# Refining a nanobody against a Bacillaceae spore coat protein

The starting design was a nanobody of 114 residues, modelled against a surface made mostly of β-strands on a spore coat protein from Bacillaceae. All structures and binding effects described here were computed, not measured in a laboratory.

Target sequence: MGLRCLCGVDSKTVVNVSLKTSDCRRNGPLTITVDACASRLALSSVSATFVDQNGRNPNRSFSFSSTSIQVVSCTQDNGTCIVRLAGMGLVSGETTPRQFIIAFRNNPDPAADQIIRFSITGFVDLVRIAYLKPDLTFIGCL

Starting nanobody: QVQLQESGGGLVQAGGSLRLSCAASGSISSIDSMGWYRQAPGKQREFVAISYGGILFYAGSVKGRFTISRDNAKNTVYLQMNSLEPEDTAVYYCNVYTIYDNYWGQGTQVTVSA

Folding the sequences together gives this model.
């Protein structure tokens, strides 16, 4: 018998994004896999892969895997839900975890769900809202 | 536009305490997170503590010694730093996030002498 998840995300999606790295912007697909629940932080995880499709030198593609999820939080307003994640994780090629923050917005149909924040401290930041296709699977966001 | 005012840095002996403050002003209608980062000379800026989504989160190196707190009515975040060690010497930066906006203070120097 397990507690039902009242706040979370369980989804894999691919979305074209624009990321600000150090002093430049790069565009390409970001694949995000999230299995996160506020009542099961130790079992929650996030991974992401970004492929830099318009970079020359240096190439800014990377993989990211969470090492701990410390925040899963939901805010609801008139059919809109924001799910916030934060914790620590490893960028490919690095051995010291970085802090990360991700926020998703679940919009009622037909409006697309969104990534509204994606930040790995000292490494990358999302430049603008990314619109998801397919939409995320939100859990308990009512 | 948001302005951040840090205070409370200084010189302290190892084992001592300091309390940092950061007040946010200006267009502060939707502050989402407030936190502290630090940067020692020649190193990258590193995470110290954050208040986000109603939860407090700490870097492992400061857990148990530092306490973050937040006064939402004043849009102010505090960092109580106890049991300071020379390795805590750094410029400490306040960080505030709103949706799409990320604001940094100018930093306050904390120096811990042996």
């Amino acid at each position: 018998m397990g507690l039902r998840c009242l706040c979370g995300v369980d989804s894999k999606t691919v979305v074209n994004v624009s990321l600000k790295t150090s002093d430049c912007r790069r565009n390409g697909p970001l694949t995000i896999t999230v299995d996160a629940c506020a009542s099961r932080l130790a079992l929650s995880s996030v991974s992401a892969t970004f492929v830099d499709q318009n970079g020359r030198n240096p190439n800014r593609s990377f993989s990211f895997s969470s090492t701990s999820i410390q925040v899963v939080s939901c805010t609801q307003d008139n059919g809109t839900c924001i799910v916030r994640l934060a914790g620590m994780g490893l960028v490919s090629g690095e051995t010291t975890p970085r802090q990360f923050i991700i926020a998703f917005r679940n919009n009622p149909d037909p409006a697309a769900d969104q990534i509204i924040r994606f930040s790995i401290t000292g490494f990358v930041d999302l430049v603008r809202i990314a619109y998801l296709k397919p939409d995320l699977t939100f859990i308990g966001c009512l | 536009q948001v302005q951040l005012q840090e205070s409370g840095g200084g010189l302290v002996q190892a084992g001592g305490s300091l309390r940092l403050s950061c007040a946010a002003s200006g267009s502060i209608s939707s502050i989402d997170s407030m936190g502290w980062y630090r940067q020692a000379p020649g190193k990258q800026r590193e995470f110290v503590a954050i208040s986000y989504g109603g939860i407090l989160f700490y870097a492992g190196s400061v857990k148990g010694r530092f306490t973050i707190s937040r006064d939402n009515a004043k849009n102010t975040v505090y960092l109580q730093m106890n049991s300071l060690e020379p390795e805590d010497t750094a410029v400490y930066y306040c960080n505030v996030y709103t949706i799409y906006d990320n604001y940094w203070g100018q930093g306050t120097q904390v120096t811990v002498s042996a």

Numbering runs sequentially along each chain and follows no antibody scheme. In the nanobody's first binding loop, CDR1, D32 formed salt bridges with target R84 and R117. In CDR2, Y52 lay against target R84, A86 and I101, and the backbone of G53 hydrogen-bonded to target S73. Further along that loop, I55 met target V71, and F57 covered target Q70, G87 and M88.

In CDR3, Y97 rested on target R117. The framework also took part: Y37 hydrogen-bonded to target Q99 and touched target T121, while F47 leaned on the same glutamine. This design was the first running best.

## Round 1: F to L at position 57

Binder F57, whose ring covered target Q70, G87 and M88, was replaced with leucine. Predicted binding to the target got worse, and phenylalanine stayed.

The variant could not be placed reliably on the target. Leucine is also hydrophobic, so its shorter reach or branched shape may have been the difficulty.

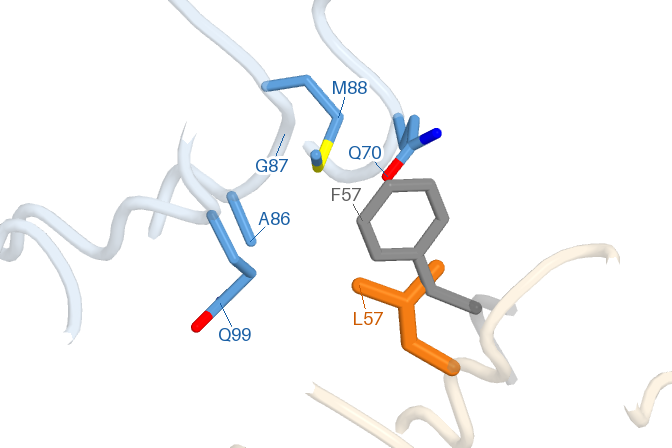
F to L at position 57 beside target Q70, G87 and M88, with the old side chain gray, the new one orange and target residues blue. The close-ups each come from a single predicted structure, whose polar contacts are dashed; the description keeps to bonds found in a majority of the models.

## Round 2: D to R at position 32

Arginine replaced binder D32, the salt-bridge partner of target R84 and R117. As a result, computed affinity decreased sharply, and the replacement was dropped.

No dependable pose emerged. Reversing the charge beside two target arginines probably turned attraction into repulsion.

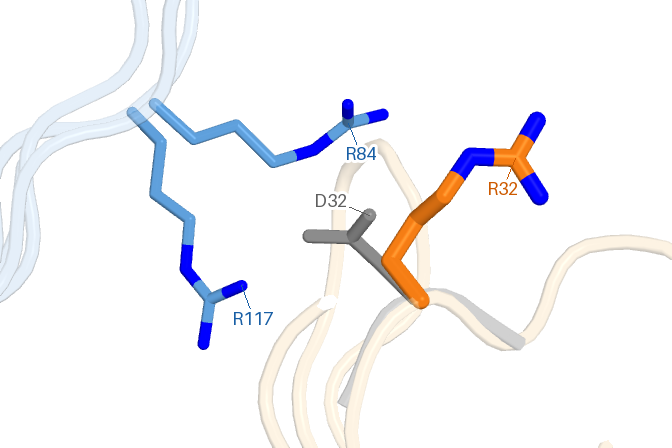
D to R at position 32, overlaid on the earlier design's pose, with target R84 and R117.

## Round 3: Y to Q at position 52 and F to N at position 57

Polar amides replaced binder Y52, which touched target R84, A86 and I101, and binder F57, which touched target Q70, G87 and M88. The prediction pointed to a large loss in affinity, and neither replacement was kept.

The binding geometry became uncertain. Losing both rings plausibly removed too much nonpolar surface, although the cost could not be divided between them.

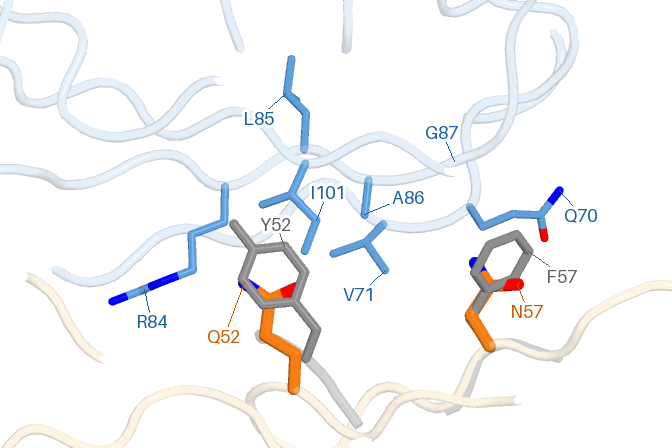
Y to Q at position 52 and F to N at position 57, overlaid on the earlier pose, with target Q70, R84, G87 and I101.

## Round 4: I to L at position 55 and F to H at position 57

Binder I55, next to target V71, became leucine, while binder F57, over target Q70, G87 and M88, became histidine. Once both were introduced, the modelled interaction weakened greatly, leaving the running best unchanged.

The new contacts could not be assigned with confidence. Histidine's smaller, more polar ring may have suited the patch poorly, but leucine could also have contributed.

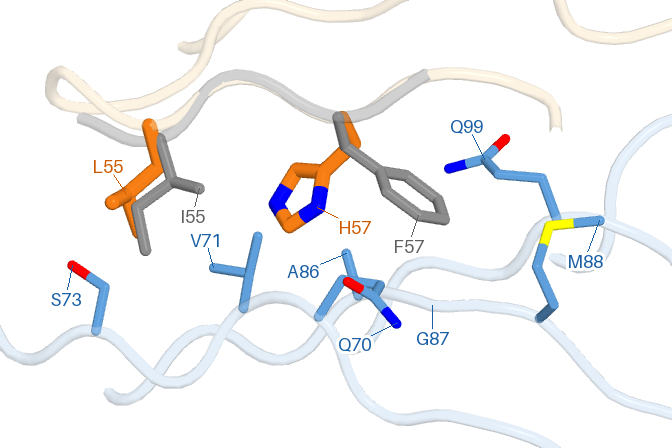
I to L at position 55 and F to H at position 57, overlaid on the earlier pose, with target Q70, V71, G87 and M88.

## Round 5: I to D at position 55 and F to H at position 57

Aspartate replaced binder I55 beside target V71, and histidine again replaced binder F57 over target Q70, G87 and M88. The predicted change in binding was a large decrease, and the pair was discarded.

This variant also lacked a reliable pose. Histidine was common to both pairs and was therefore a suspect, though neither round tested it alone.

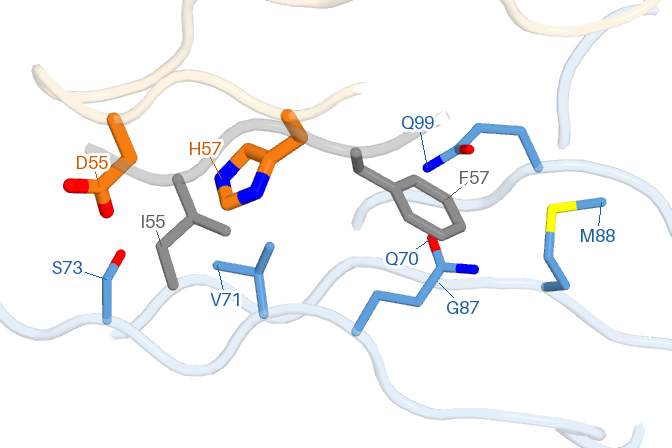
I to D at position 55 and F to H at position 57, with target Q70, V71, G87 and M88.

## Round 6: F to M at position 57

Methionine took the place of binder F57 against target Q70, G87 and M88. Predicted binding got better, and this variant became the running best.

M57 preserved those contacts and also reached target A86. Its flexible, unbranched chain may have followed the surface more closely than either a rigid ring or a branched leucine. Side chains of similar hydrophobicity are not necessarily interchangeable.

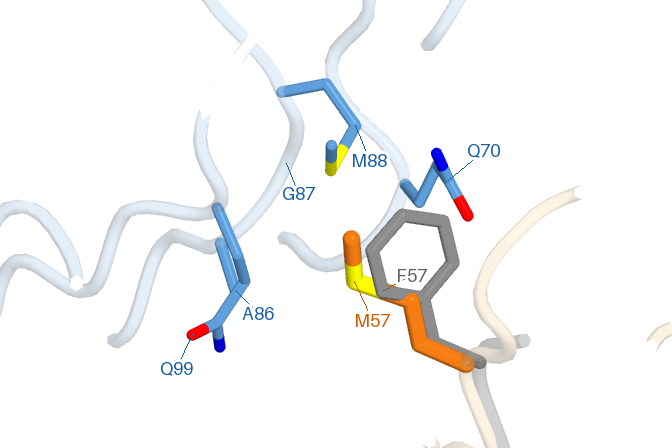
F to M at position 57, with target Q70, A86, G87 and M88.

## Round 7: I to K at position 55

With M57 in place, binder I55, which rested on target V71, was changed to lysine. As a result, computed affinity increased, and K55 joined the running best.

Lysine touched the same valine, so the contacts alone did not explain the gain. Its hydrocarbon stem may have maintained the packing while its charged tip faced water.

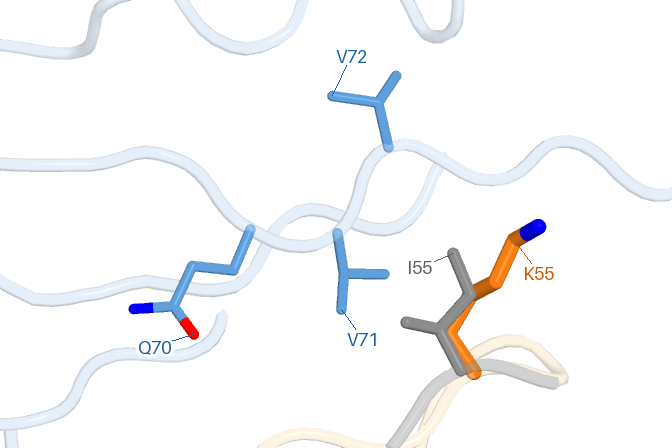
I to K at position 55, with target Q70, V71 and V72.

## Round 8: G to T at position 53

Binder G53, whose backbone hydrogen-bonded to target S73, became threonine. The calculation indicated a large loss in affinity, so glycine was retained.

T53 pressed against target S73 and R84 without that hydrogen bond. Binder D32 gained packing with target R84, and binder Y52 with target V71, but binder M57 lost target A86 and M88. Making room for a side chain apparently shifted the loop at the expense of more useful contacts.

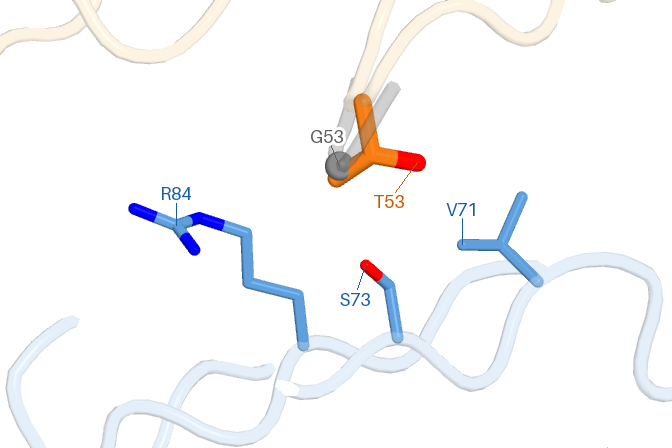
G to T at position 53, with target V71, S73 and R84.

## Round 9: K to I at position 55 and Y to E at position 97

Binder K55, on target V71, reverted to isoleucine, and binder Y97 became glutamate. In the running best, that tyrosine lay against target I101, R117 and S119 and hydrogen-bonded to target S119 and D125. Once the pair was introduced, the predicted interaction weakened greatly, and both replacements were set aside.

No trustworthy placement was found. The reversion undid an earlier gain, while glutamate removed a ring and may have been repelled by target D125. Its own effect was not isolated.

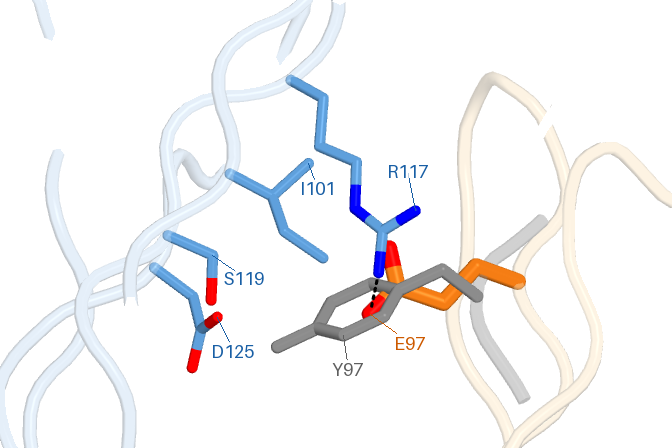
Y to E at position 97, with target I101, R117, S119 and D125.

## Round 10: Y to M at position 52

Methionine replaced binder Y52, which now contacted target R84, L85, A86 and I101 and hydrogen-bonded to the backbone of target I102. The computed change in binding was essentially none, and the running best kept tyrosine.

M52 touched target V71, R84 and I101, and binder D32 gained packing with target R84. These contacts may have offset those lost, suggesting that the ring and its hydrogen bond were dispensable.

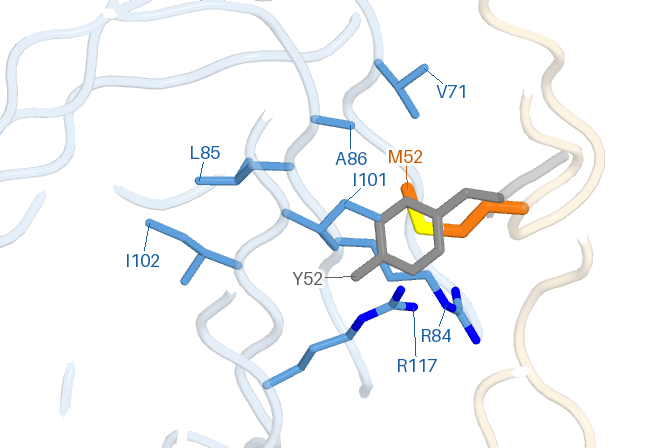
Y to M at position 52, with target V71, R84, I101 and I102.

## Round 11: I to V at position 99

Binder I99 in CDR3, which only grazed target R105, I116, R117 and I129, was shortened to valine. Predicted binding stayed about where it was, and isoleucine remained.

V99 made a backbone hydrogen bond to target R117, with no evident net benefit. Trimming so lightly engaged a side chain probably mattered little.

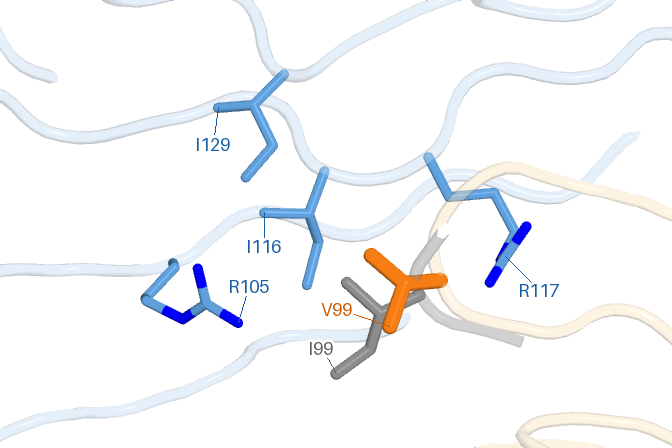
I to V at position 99, with target R105, I116, R117 and I129.

## Round 12: D to T at position 32

Threonine replaced binder D32, which in the running best formed a salt bridge with target R84. As a result, modelled affinity decreased steeply, and aspartate was kept.

The variant had no well-defined pose. Because threonine is neutral, the result suggested that losing the negative charge was costly even without added repulsion.

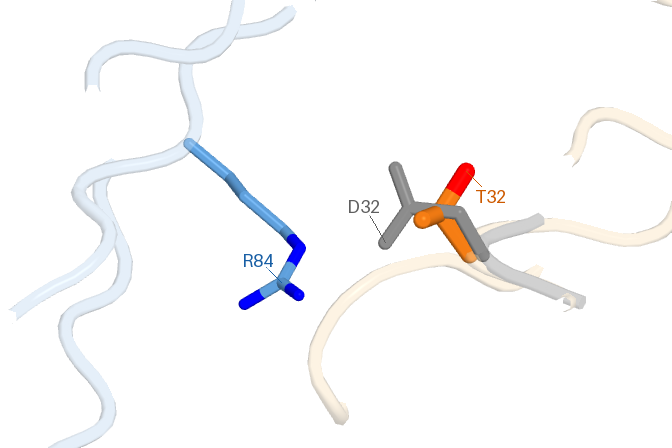
D to T at position 32, overlaid on the earlier pose, with target R84.

## Round 13: Y to L at position 52 and Y to F at position 97

Leucine replaced binder Y52, which touched target R84, L85, A86 and I101 and hydrogen-bonded to target I102. Phenylalanine replaced binder Y97, which touched target I101, R117 and S119 and hydrogen-bonded to target S119 and D125. The prediction pointed to a gain in affinity, and both replacements entered the running best.

L52 lay against target R84 and I101, and F97 against target R117. The tyrosine hydrogen bonds were gone, so the contacts offered no direct explanation. Perhaps those bonds had not repaid the cost of taking the hydroxyl groups out of water. Neither replacement could be credited alone.

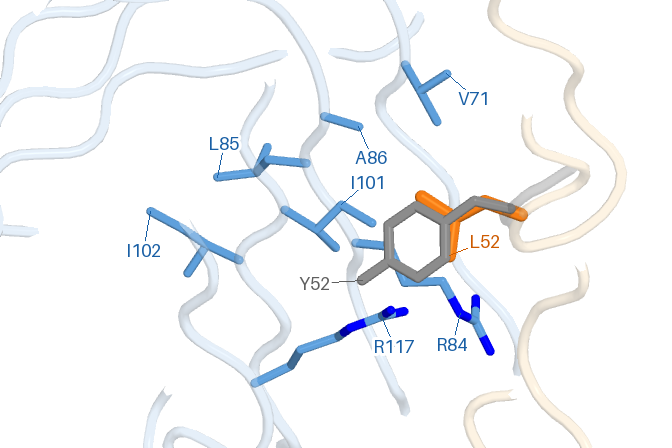
Y to L at position 52, with target R84, A86, I101 and I102.

## Round 14: S to N at position 33

Binder S33 in CDR1, which hydrogen-bonded to target R117, became asparagine. Once it was introduced, the modelled interaction weakened severely, and serine stayed.

N33 instead hydrogen-bonded to and lay against target R84. Elsewhere, binder I50 reached target I101, binder L52 reached target V71, and binder N95 hydrogen-bonded to target R117. These additions did not explain the loss, although the larger side chain may have disturbed the arrangement around the two arginines.

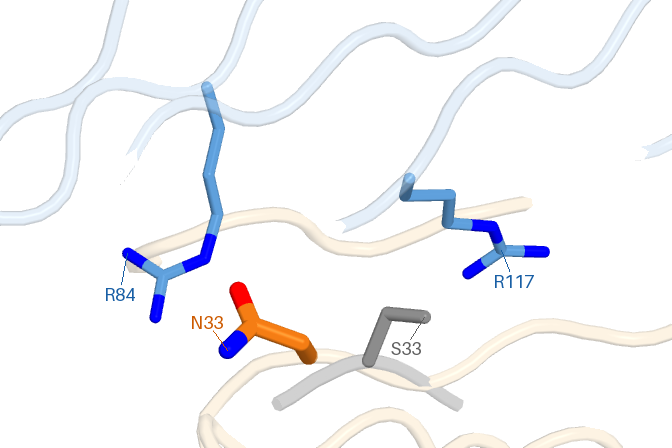
S to N at position 33, with target R84 and R117.

## Round 15: G to Y at position 53

Tyrosine replaced binder G53, the backbone hydrogen-bond partner of target S73. The predicted change in binding was a large decrease, and the running best stood.

Y53 contacted target T75 and R84, but the bond to target S73 disappeared, as it had with threonine. The loop probably needed glycine's small size or backbone freedom to approach the strand.

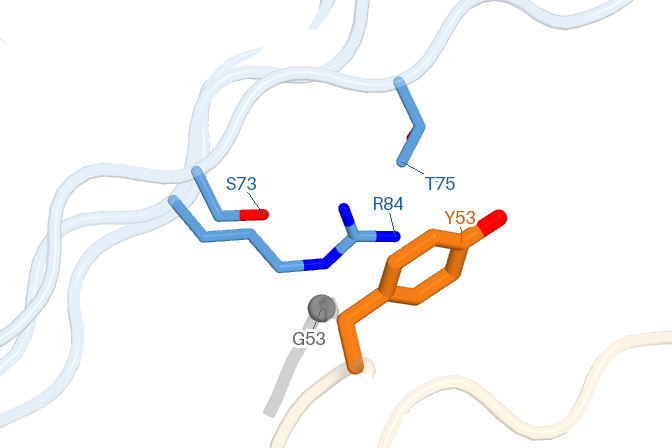
G to Y at position 53, with target S73, T75 and R84.

## Round 16: L to R at position 52 and F to R at position 97

Arginines replaced binder L52, on target R84 and I101, and binder F97, on target R117. Predicted binding got much worse, and neither was carried forward.

The complex could not be modelled with confidence. Each replacement put positive charge near a target arginine, making repulsion a plausible cause, though their separate effects were unknown.

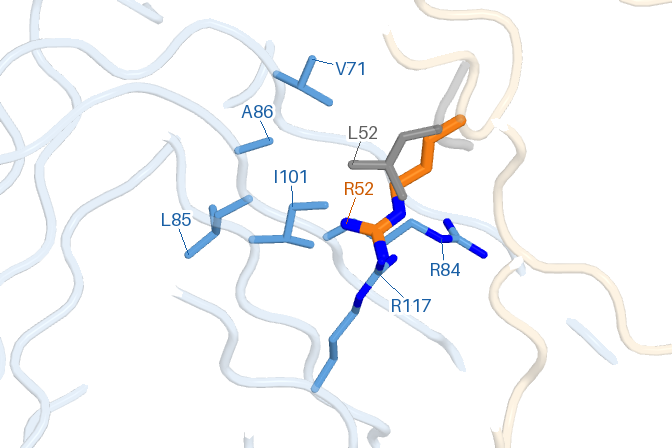
L to R at position 52, overlaid on the earlier pose, with target R84, I101 and R117.

## Round 17: D to S at position 32

Serine replaced binder D32, which both rested against target R84 and formed a salt bridge with it. As a result, computed affinity decreased greatly, and aspartate remained.

No convincing pose was obtained. Together with arginine and threonine, serine supported the inference that this position depended on negative charge.

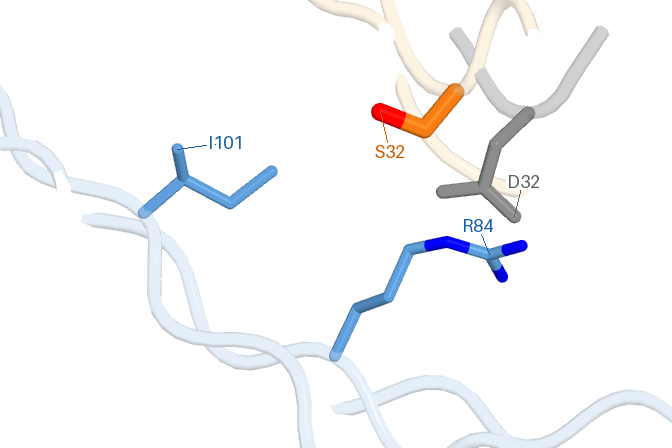
D to S at position 32, with target R84 and I101.

## The best design and what the target favored

The best design came from round 13 and combined Y to L at position 52, I to K at position 55, F to M at position 57 and Y to F at position 97. It was predicted to bind far better than the starting design, with a confidently modelled interface.

Final nanobody: QVQLQESGGGLVQAGGSLRLSCAASGSISSIDSMGWYRQAPGKQREFVAISLGGKLMYAGSVKGRFTISRDNAKNTVYLQMNSLEPEDTAVYYCNVFTIYDNYWGQGTQVTVSA

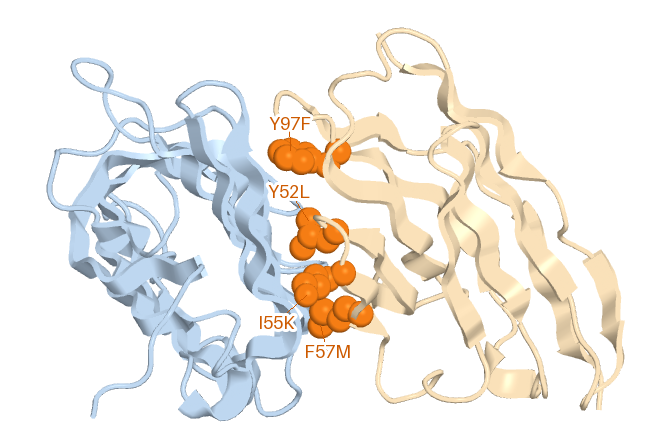
The whole final complex, with the target pale blue, the binder pale orange and the side chains that differ from the start shown as orange spheres.

The predictions favored a binder organized around target R84 and R117. On the binder, this meant an acidic D32 paired with the former, a small polar S33 hydrogen-bonded to the latter, and nonpolar L52 and F97 lying against them. In CDR2, the predictions also favored G53 for its backbone bond to target S73, lysine over isoleucine at position 55 beside target V71, and a flexible M57 across target Q70, A86, G87, M88 and Q99.

Other binder residues completed the modelled interface: Y37 and F47 met target Q99, Y37 also touched target T121, Q44 hydrogen-bonded to target R98, and I99 rested on target I116.

The predictions argued against removing the binder's negative charge at position 32, enlarging positions 33 or 53, or placing leucine at position 57. Polar residues at position 57, glutamine at position 52 and charged residues at positions 52 or 97 were also disfavored, although that evidence came only from paired replacements.